# Substitutions in a minibinder against a 4Fe-4S ferredoxin-type protein

The target was a 4Fe-4S ferredoxin-type domain-containing protein from Gammaproteobacteria.

Target sequence: MYFEKLNSLYSEKCVYCGMCLEHCPTYAVTKNESESPRGRISLISALNNGDLEVNIRSLTHINNCVLCLSCQKTCPANVNFQNIMETFRNKNFKNLSHKTKISLFINKVHMILKITFHKIKLL

Starting binder sequence: GEQEMLDWQYENYMKPVGFSREEFDEIAKSLRKLGLSLEQRDVVFKNLALIMKEYQKFIKDFN

A model of the two together, with the target as the first chain:
């Protein structure tokens, strides 16, 4: 038996072209695919399909996105990145333990600070 | 010019997250004394506002 294809489960049109990478602030500072828009789409698909169990590392990557939507503006396939992210967060971030919520918050503040200093350095 | 940019930054970045105009002006003055350009200061305020929004959401989740 085979899982439904990533694209059919999400009804998104992501073709993993990589155009989003150069516009993503979390990717710019980490060079980590999981901190990129297409990488987050892949994580969300795997978590929704059961290919990957919900875990703190994946939730951290998904939570670290600041929803600037620079990726969506440049996407040649018109993927609705905002909808994908907000739908996942609304379903999966409500019932997290206090320990997990604290960890996610601390990581996100740290990421925003890294983005800030990286951007200031380039200016 | 710069005054218009400061007014916009206060109204759009900092006021919504609870800073007074006096608090904003002191931070802006300090950043300028540190040598940050107008563009660099905009990055600081934008991302400070993001952090404050995350804090407000975090506090709400604990109540």

All structures and binding outcomes described here were computed rather than measured.

## The middle of binder helix 3

In round 1, L50F/Y55A/D61N was computed to be strongly unfavorable relative to the starting design. Binder Tyr55 had packed against target Phe105, while Leu50 and Asp61 had only grazed target Ile112 and Lys101. No reliable complex emerged. Losing the aromatic ring was a plausible cause, although the substitutions could not be separated.

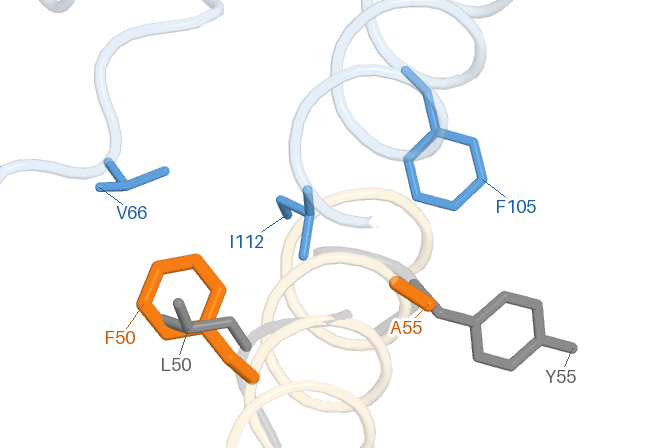
L50F and Y55A near target Val66, Phe105 and Ile112, with old side chains gray, new ones orange and target residues blue. These views use one predicted model apiece and draw its polar contacts as dashes; the discussion ignores those that don't recur across predictions.

Round 2 introduced V44E/N47H/L50K, and predicted binding was much weaker. Binder Asn47 had rested against target Ile112 and hydrogen-bonded to Thr116. The variant could not be placed with confidence. Histidine may have disrupted that bond, while the flanking substitutions brought charges toward target Ile120 and Ile112.

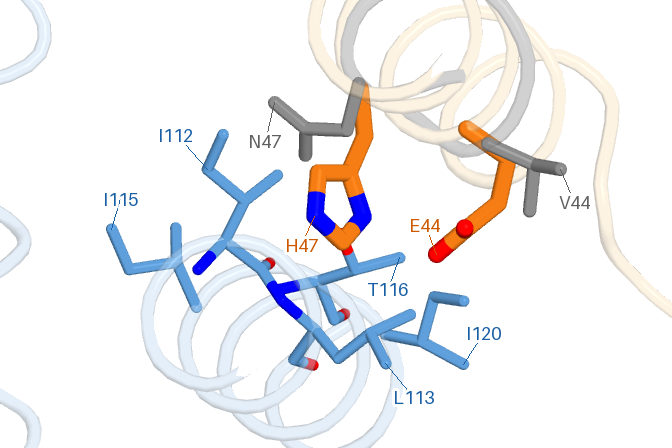
N47H and V44E overlaid on the incumbent's pose, with target Ile112, Ile115, Thr116 and Ile120.

With L50K/M52S/Y55F/D61E in round 3, predicted affinity was far lower, and the binding geometry was uncertain. Phenylalanine preserved the ring that had met target Phe105, and glutamate preserved the charge near target Lys101. Lysine beside hydrophobic target Ile112 seemed a likelier liability, though the lost hydroxyl or methionine could also have mattered.

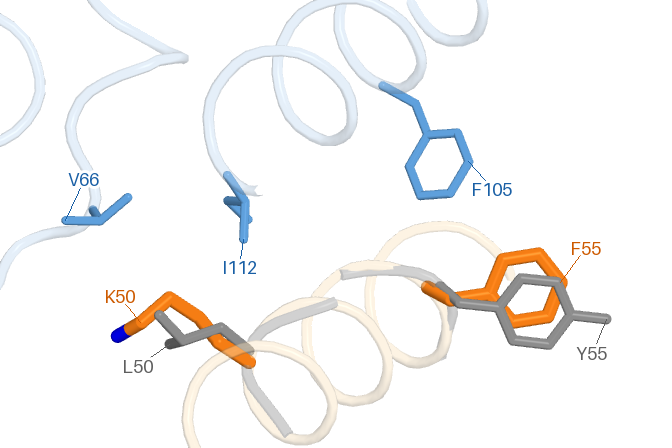
Y55F and L50K beside target Val66, Phe105 and Ile112.

D25E/R41T/L50K/Y55F, in round 4, was expected to reduce affinity sharply and gave no dependable pose. Binder Asp25, in helix 2, and Arg41 had made no consistent target contact. The recurrence of L50K/Y55F cast suspicion on that pair without isolating either member.

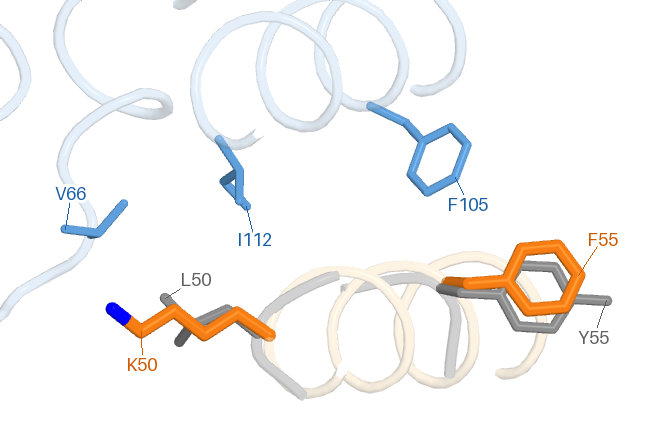
Target Val66, Phe105 and Ile112 around Y55F and L50K.

## The ends of binder helix 3

Round 5 tested L36W/Q40I/F62W, and predicted binding was reduced. Binder Ile40 still packed against target Ile120 and Leu123, but lacked the amide with which glutamine had hydrogen-bonded to their backbone. Binder Trp62 kept its packing and added a backbone hydrogen bond with target His98, while loop residue Trp36 made no steady contact. Elsewhere, binder Leu50 gained packing against target Ile112, but Asn47 lost its bond to target Thr116 and Ile51 its contact with target Val109. The losses apparently outweighed the gains.

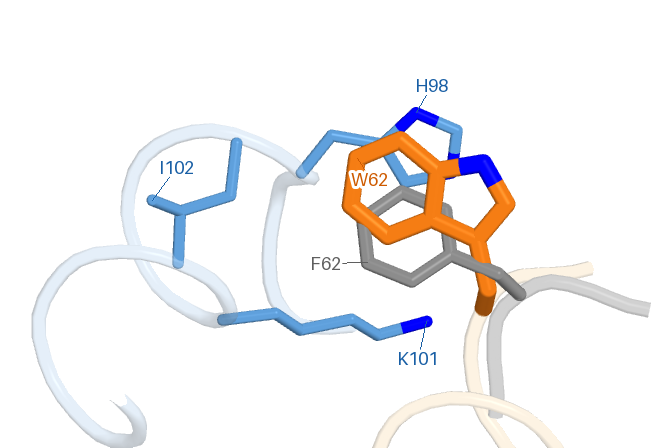
F62W with target His98, Lys101 and Ile102.

For Q40Y/E54D/F58V/F62K in round 6, predicted binding was far weaker. Binder Phe58 and Phe62 had together covered target His98, Lys101, Ile102 and Phe105, and binder Glu54 had formed a salt bridge with target Lys108. No convincing complex formed, perhaps because both rings were removed while the acid was shortened and the Gln40 amide lost.

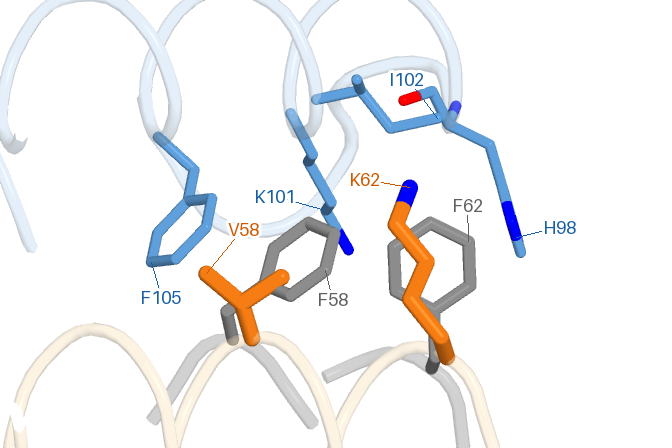
F62K and F58V superimposed on the incumbent's pose, near target His98, Lys101, Ile102 and Phe105.

In round 7, Q40F/L50I/F58R/F62N was computed to be highly unfavorable, leaving the binder's placement unresolved. Arginine at binder position 58 would bring positive charge near target Lys101, and asparagine at 62 would offer little nonpolar surface to target Ile102. Phenylalanine at 40 could not supply glutamine's hydrogen bonds.

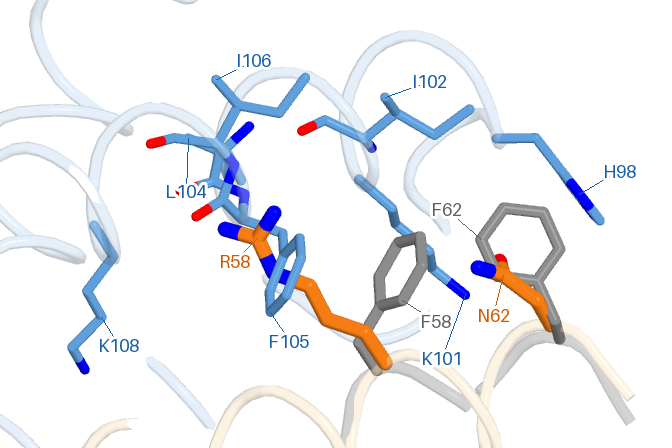
F58R and F62N laid onto the incumbent's pose, with target His98, Lys101, Ile102, Phe105 and Lys108.

Round 8 brought R41S/M52R/D61E, and predicted binding was improved. Whereas binder Asp61 had only brushed target Lys101, Glu61 made a backbone hydrogen bond with it. Binder Leu50 also settled against target Val66 and Ile112. These contacts may explain the gain, although positions 41 and 52, without steady contacts before or after, could have acted indirectly. This variant became the incumbent.

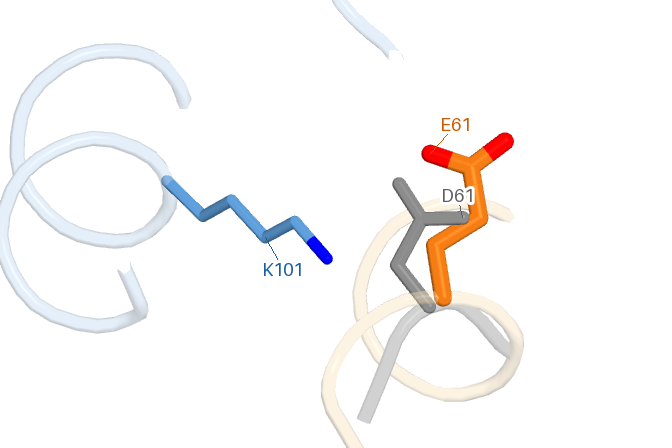
D61E beside target Lys101.

## The hydrophobic face and its charged flank

E39D/L50T/I51N/F58V gave much lower predicted affinity in round 9. Binder Ile51 had nestled among target Val109, Ile112 and Leu113, a nonpolar patch poorly suited to asparagine. Smaller side chains at binder positions 50 and 58 probably eroded the packing further, but no trustworthy pose was available to confirm this.

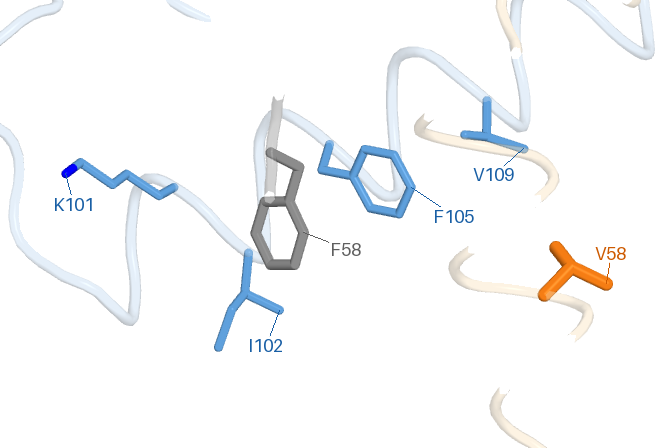
F58V overlaid on the incumbent's pose, with target Lys101, Ile102, Phe105 and Val109.

In round 10, N47E/E54R/N63D greatly reduced predicted binding and left the interface undefined. Arginine at binder position 54 would replace the salt bridge to target Lys108 with like charges, while Glu47 would put an acid where a neutral amide had met target Ile112 and Thr116. The binder's terminal Asn63 had lacked a steady contact.

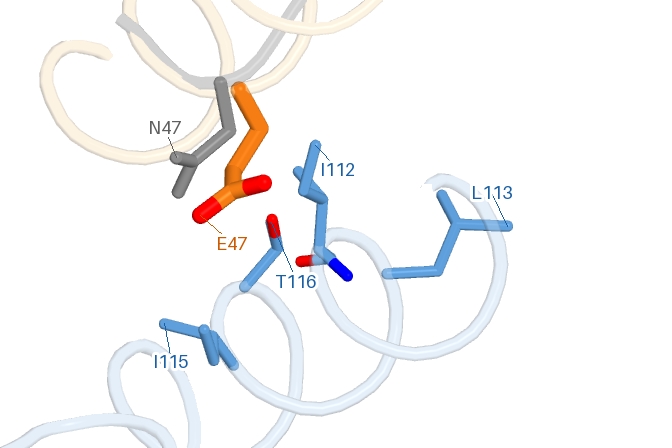
N47E placed on the incumbent's pose, among target Ile112, Leu113, Ile115 and Thr116.

Round 11, E39R/V43A/F58L, was expected to reduce affinity substantially. Binder Glu39 had leaned on target Leu123, and Val43 on target Thr116 and Lys119. The new arrangement was uncertain, but alanine would fill less space, and leucine, although hydrophobic, could not reproduce a flat ring against target Phe105.

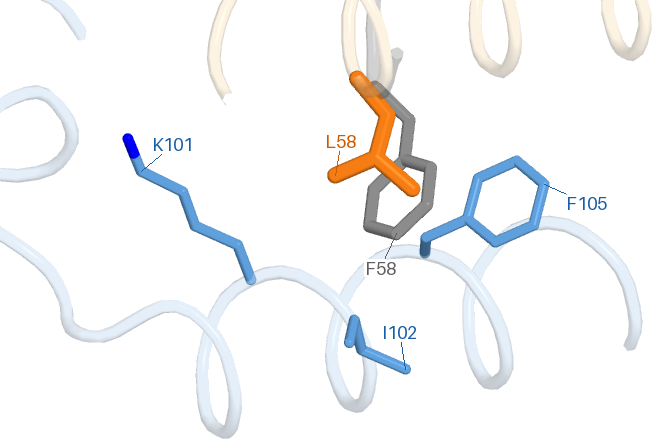
F58L facing target Lys101, Ile102 and Phe105.

With G1S/K29D/Q56N/K57E in round 12, predicted binding was stronger. None of the new side chains contacted the target steadily, but binder Lys57 had sat close to target Lys108, so reversing its charge plausibly relieved repulsion. Binder Glu61 gained packing and a salt bridge with target Lys101, and Glu54 gained packing against target Phe105, while Leu50 lost its packing on target Val66 and Ile112. No substitution was isolated, and all four were carried into the new incumbent.

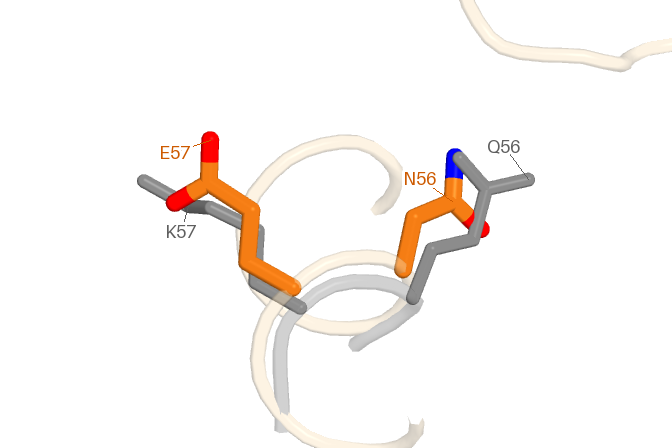
K57E and Q56N, with no target residue near enough to be drawn.

In round 13, V44I/L50E/E54R/F62L was computed to be very unfavorable, with no credible bound structure. As in round 10, arginine removed the acidic partner of target Lys108. Glutamate near target Ile112, the loss of a ring against target His98 and extra bulk against target Ile120 may also have contributed.

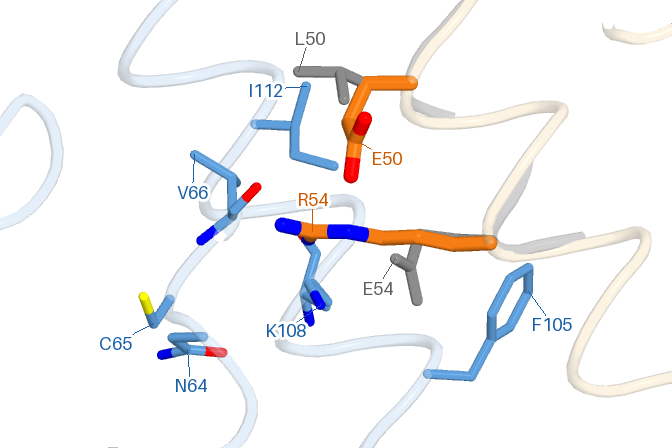
E54R and L50E superimposed on the incumbent's pose, near target Val66, Phe105, Lys108 and Ile112.

L36A/L50K/E54V/F62Q followed in round 14, and predicted affinity was far lower. The pose was unreliable, but valine could not maintain the salt bridge to target Lys108, suggesting that even neutralizing binder position 54 was costly. The accompanying lysine near target Ile112 and loss of binder Phe62 kept that inference tentative.

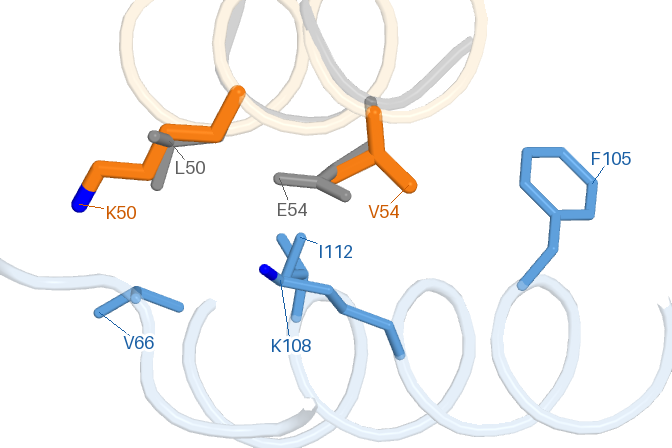
E54V and L50K with target Val66, Phe105, Lys108 and Ile112.

Round 15 combined V44M/N47Q/F58I, and predicted binding was severely reduced. Glutamine retained the amide of binder Asn47 but lengthened its reach, possibly spoiling the hydrogen bond to target Thr116. Methionine lengthened the side chain facing target Ile120, and isoleucine removed the ring facing target Phe105. No well-defined complex resulted.

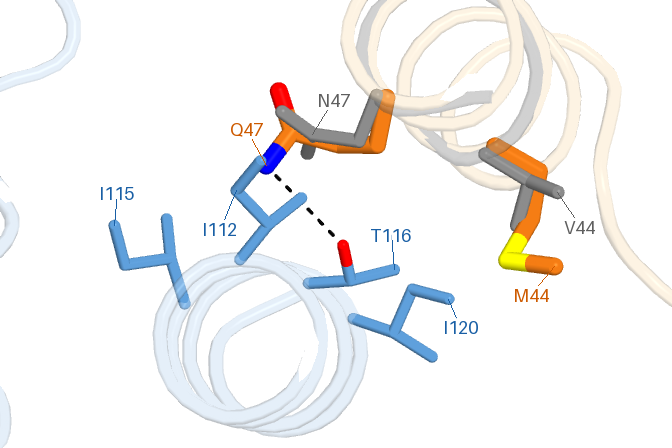
N47Q and V44M beside target Ile112, Ile115, Thr116 and Ile120.

## The patch around target His98, Lys101 and Phe105

For E39W/Y55M/F58I/F62H in round 16, predicted binding was much weaker. Binder Tyr55 and Phe58 had both packed against target Phe105, and Phe62 against target His98. Replacing the whole aromatic cluster probably spoiled the fit, although the uncertain pose left the role of each substitution open.

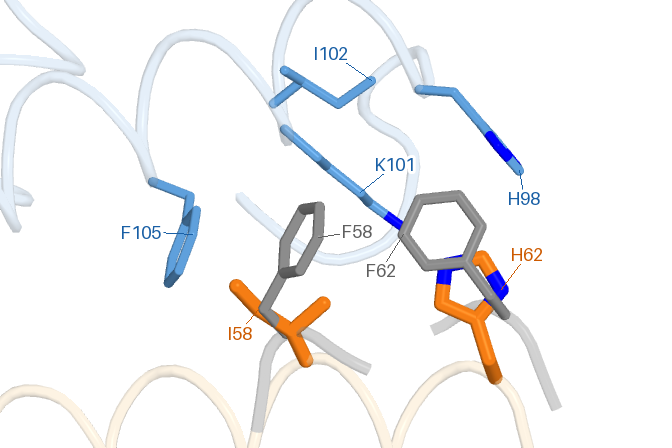
F62H and F58I overlaid on the incumbent's pose, with target His98, Lys101, Ile102 and Phe105.

In round 17, L36V/L50F/E61D/F62Y was expected to reduce affinity greatly, and the binder found no reliable placement. Its Leu36 and Leu50 had only skimmed the target, and the substitutions kept an acid for target Lys101 and a ring for target His98. The contacts did not explain so large a loss.

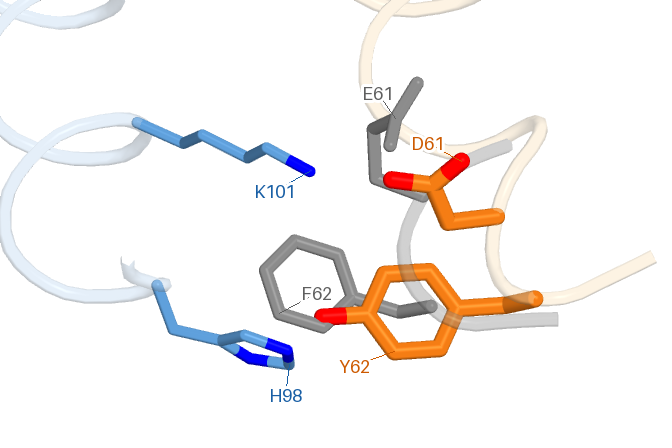
F62Y and E61D laid onto the incumbent's pose, beside target His98 and Lys101.

I51V/F58Y/E61P gave far lower predicted affinity in round 18. Binder Tyr58 left target Ile102 and Phe105, hydrogen-bonding to target Arg89 and packing against Arg89, Phe93 and Lys101. Binder Ile59 took over the vacated patch, and Val51 exchanged target Leu113 for Phe105. Proline, which tends to disrupt helices, removed the salt bridge to target Lys101, and binder Val44 and Asn47 lost packing on target Ile120 and Thr116, respectively. The helix appeared to have shifted into a poorer fit despite its new contacts.

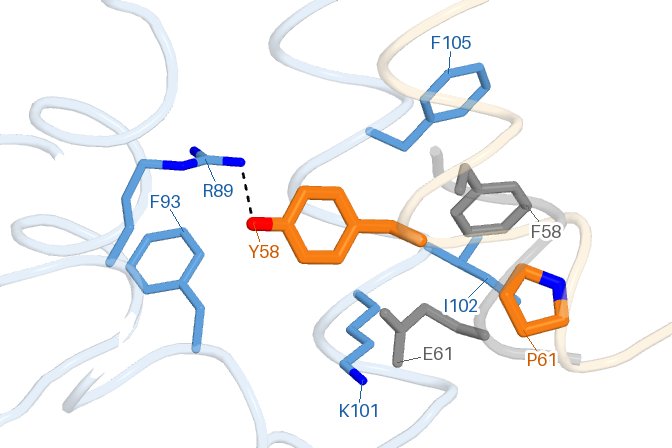
F58Y and E61P with target Arg89, Phe93, Lys101, Ile102 and Phe105.

Round 19 introduced Q3E/Q9P/S41R/E61D, and predicted binding was essentially unchanged. Binder Asp61 preserved the packing and salt bridge with target Lys101, suggesting that either acid could serve in this background. Position 41 and the helix 1 substitutions made no steady target contact, and new packing of binder Leu50 against target Val66 brought no evident benefit. The incumbent was retained.

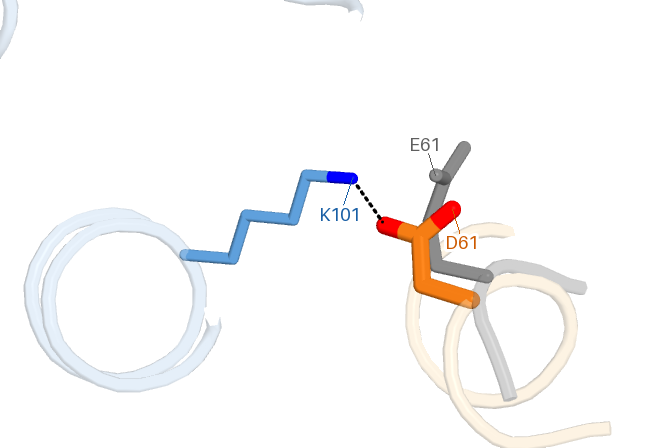
E61D next to target Lys101.

## The whole interface

The best design was the round 12 incumbent, which carried G1S/K29D/R41S/M52R/Q56N/K57E/D61E. Its interface was modelled with confidence, and its predicted binding was stronger than that of the starting design.

Final binder sequence: SEQEMLDWQYENYMKPVGFSREEFDEIADSLRKLGLSLEQSDVVFKNLALIRKEYNEFIKEFN

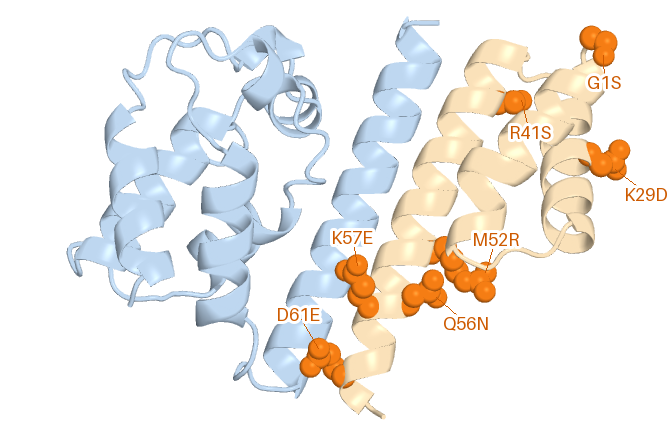
The final complex, with the target pale blue, the binder pale orange and side chains differing from the start as orange spheres.

The predictions favored preserving the contact face of binder helix 3 while adjusting its surroundings. Because substitutions always came in groups, preferences at single positions remained inferences. Packing was carried by aromatic binder Tyr55, Phe58 and Phe62 against target His98, Ile102 and Phe105, by binder Ile51 against target Val109, Ile112 and Leu113, and by binder Val43 and Val44 against target Thr116, Lys119 and Ile120. The amides of binder Gln40 and Asn47 supplied hydrogen bonds to the target's Ile120 backbone and Thr116.

Near target Lys101 and Lys108, the predictions favored glutamate at binder position 54, either acid at 61 and glutamate over lysine at 57. They disfavored variants that replaced the aromatic residues or amides, shrank Val43 or Ile51, removed the charge of Glu54, or replaced Leu50, even though that binder leucine touched the target only lightly.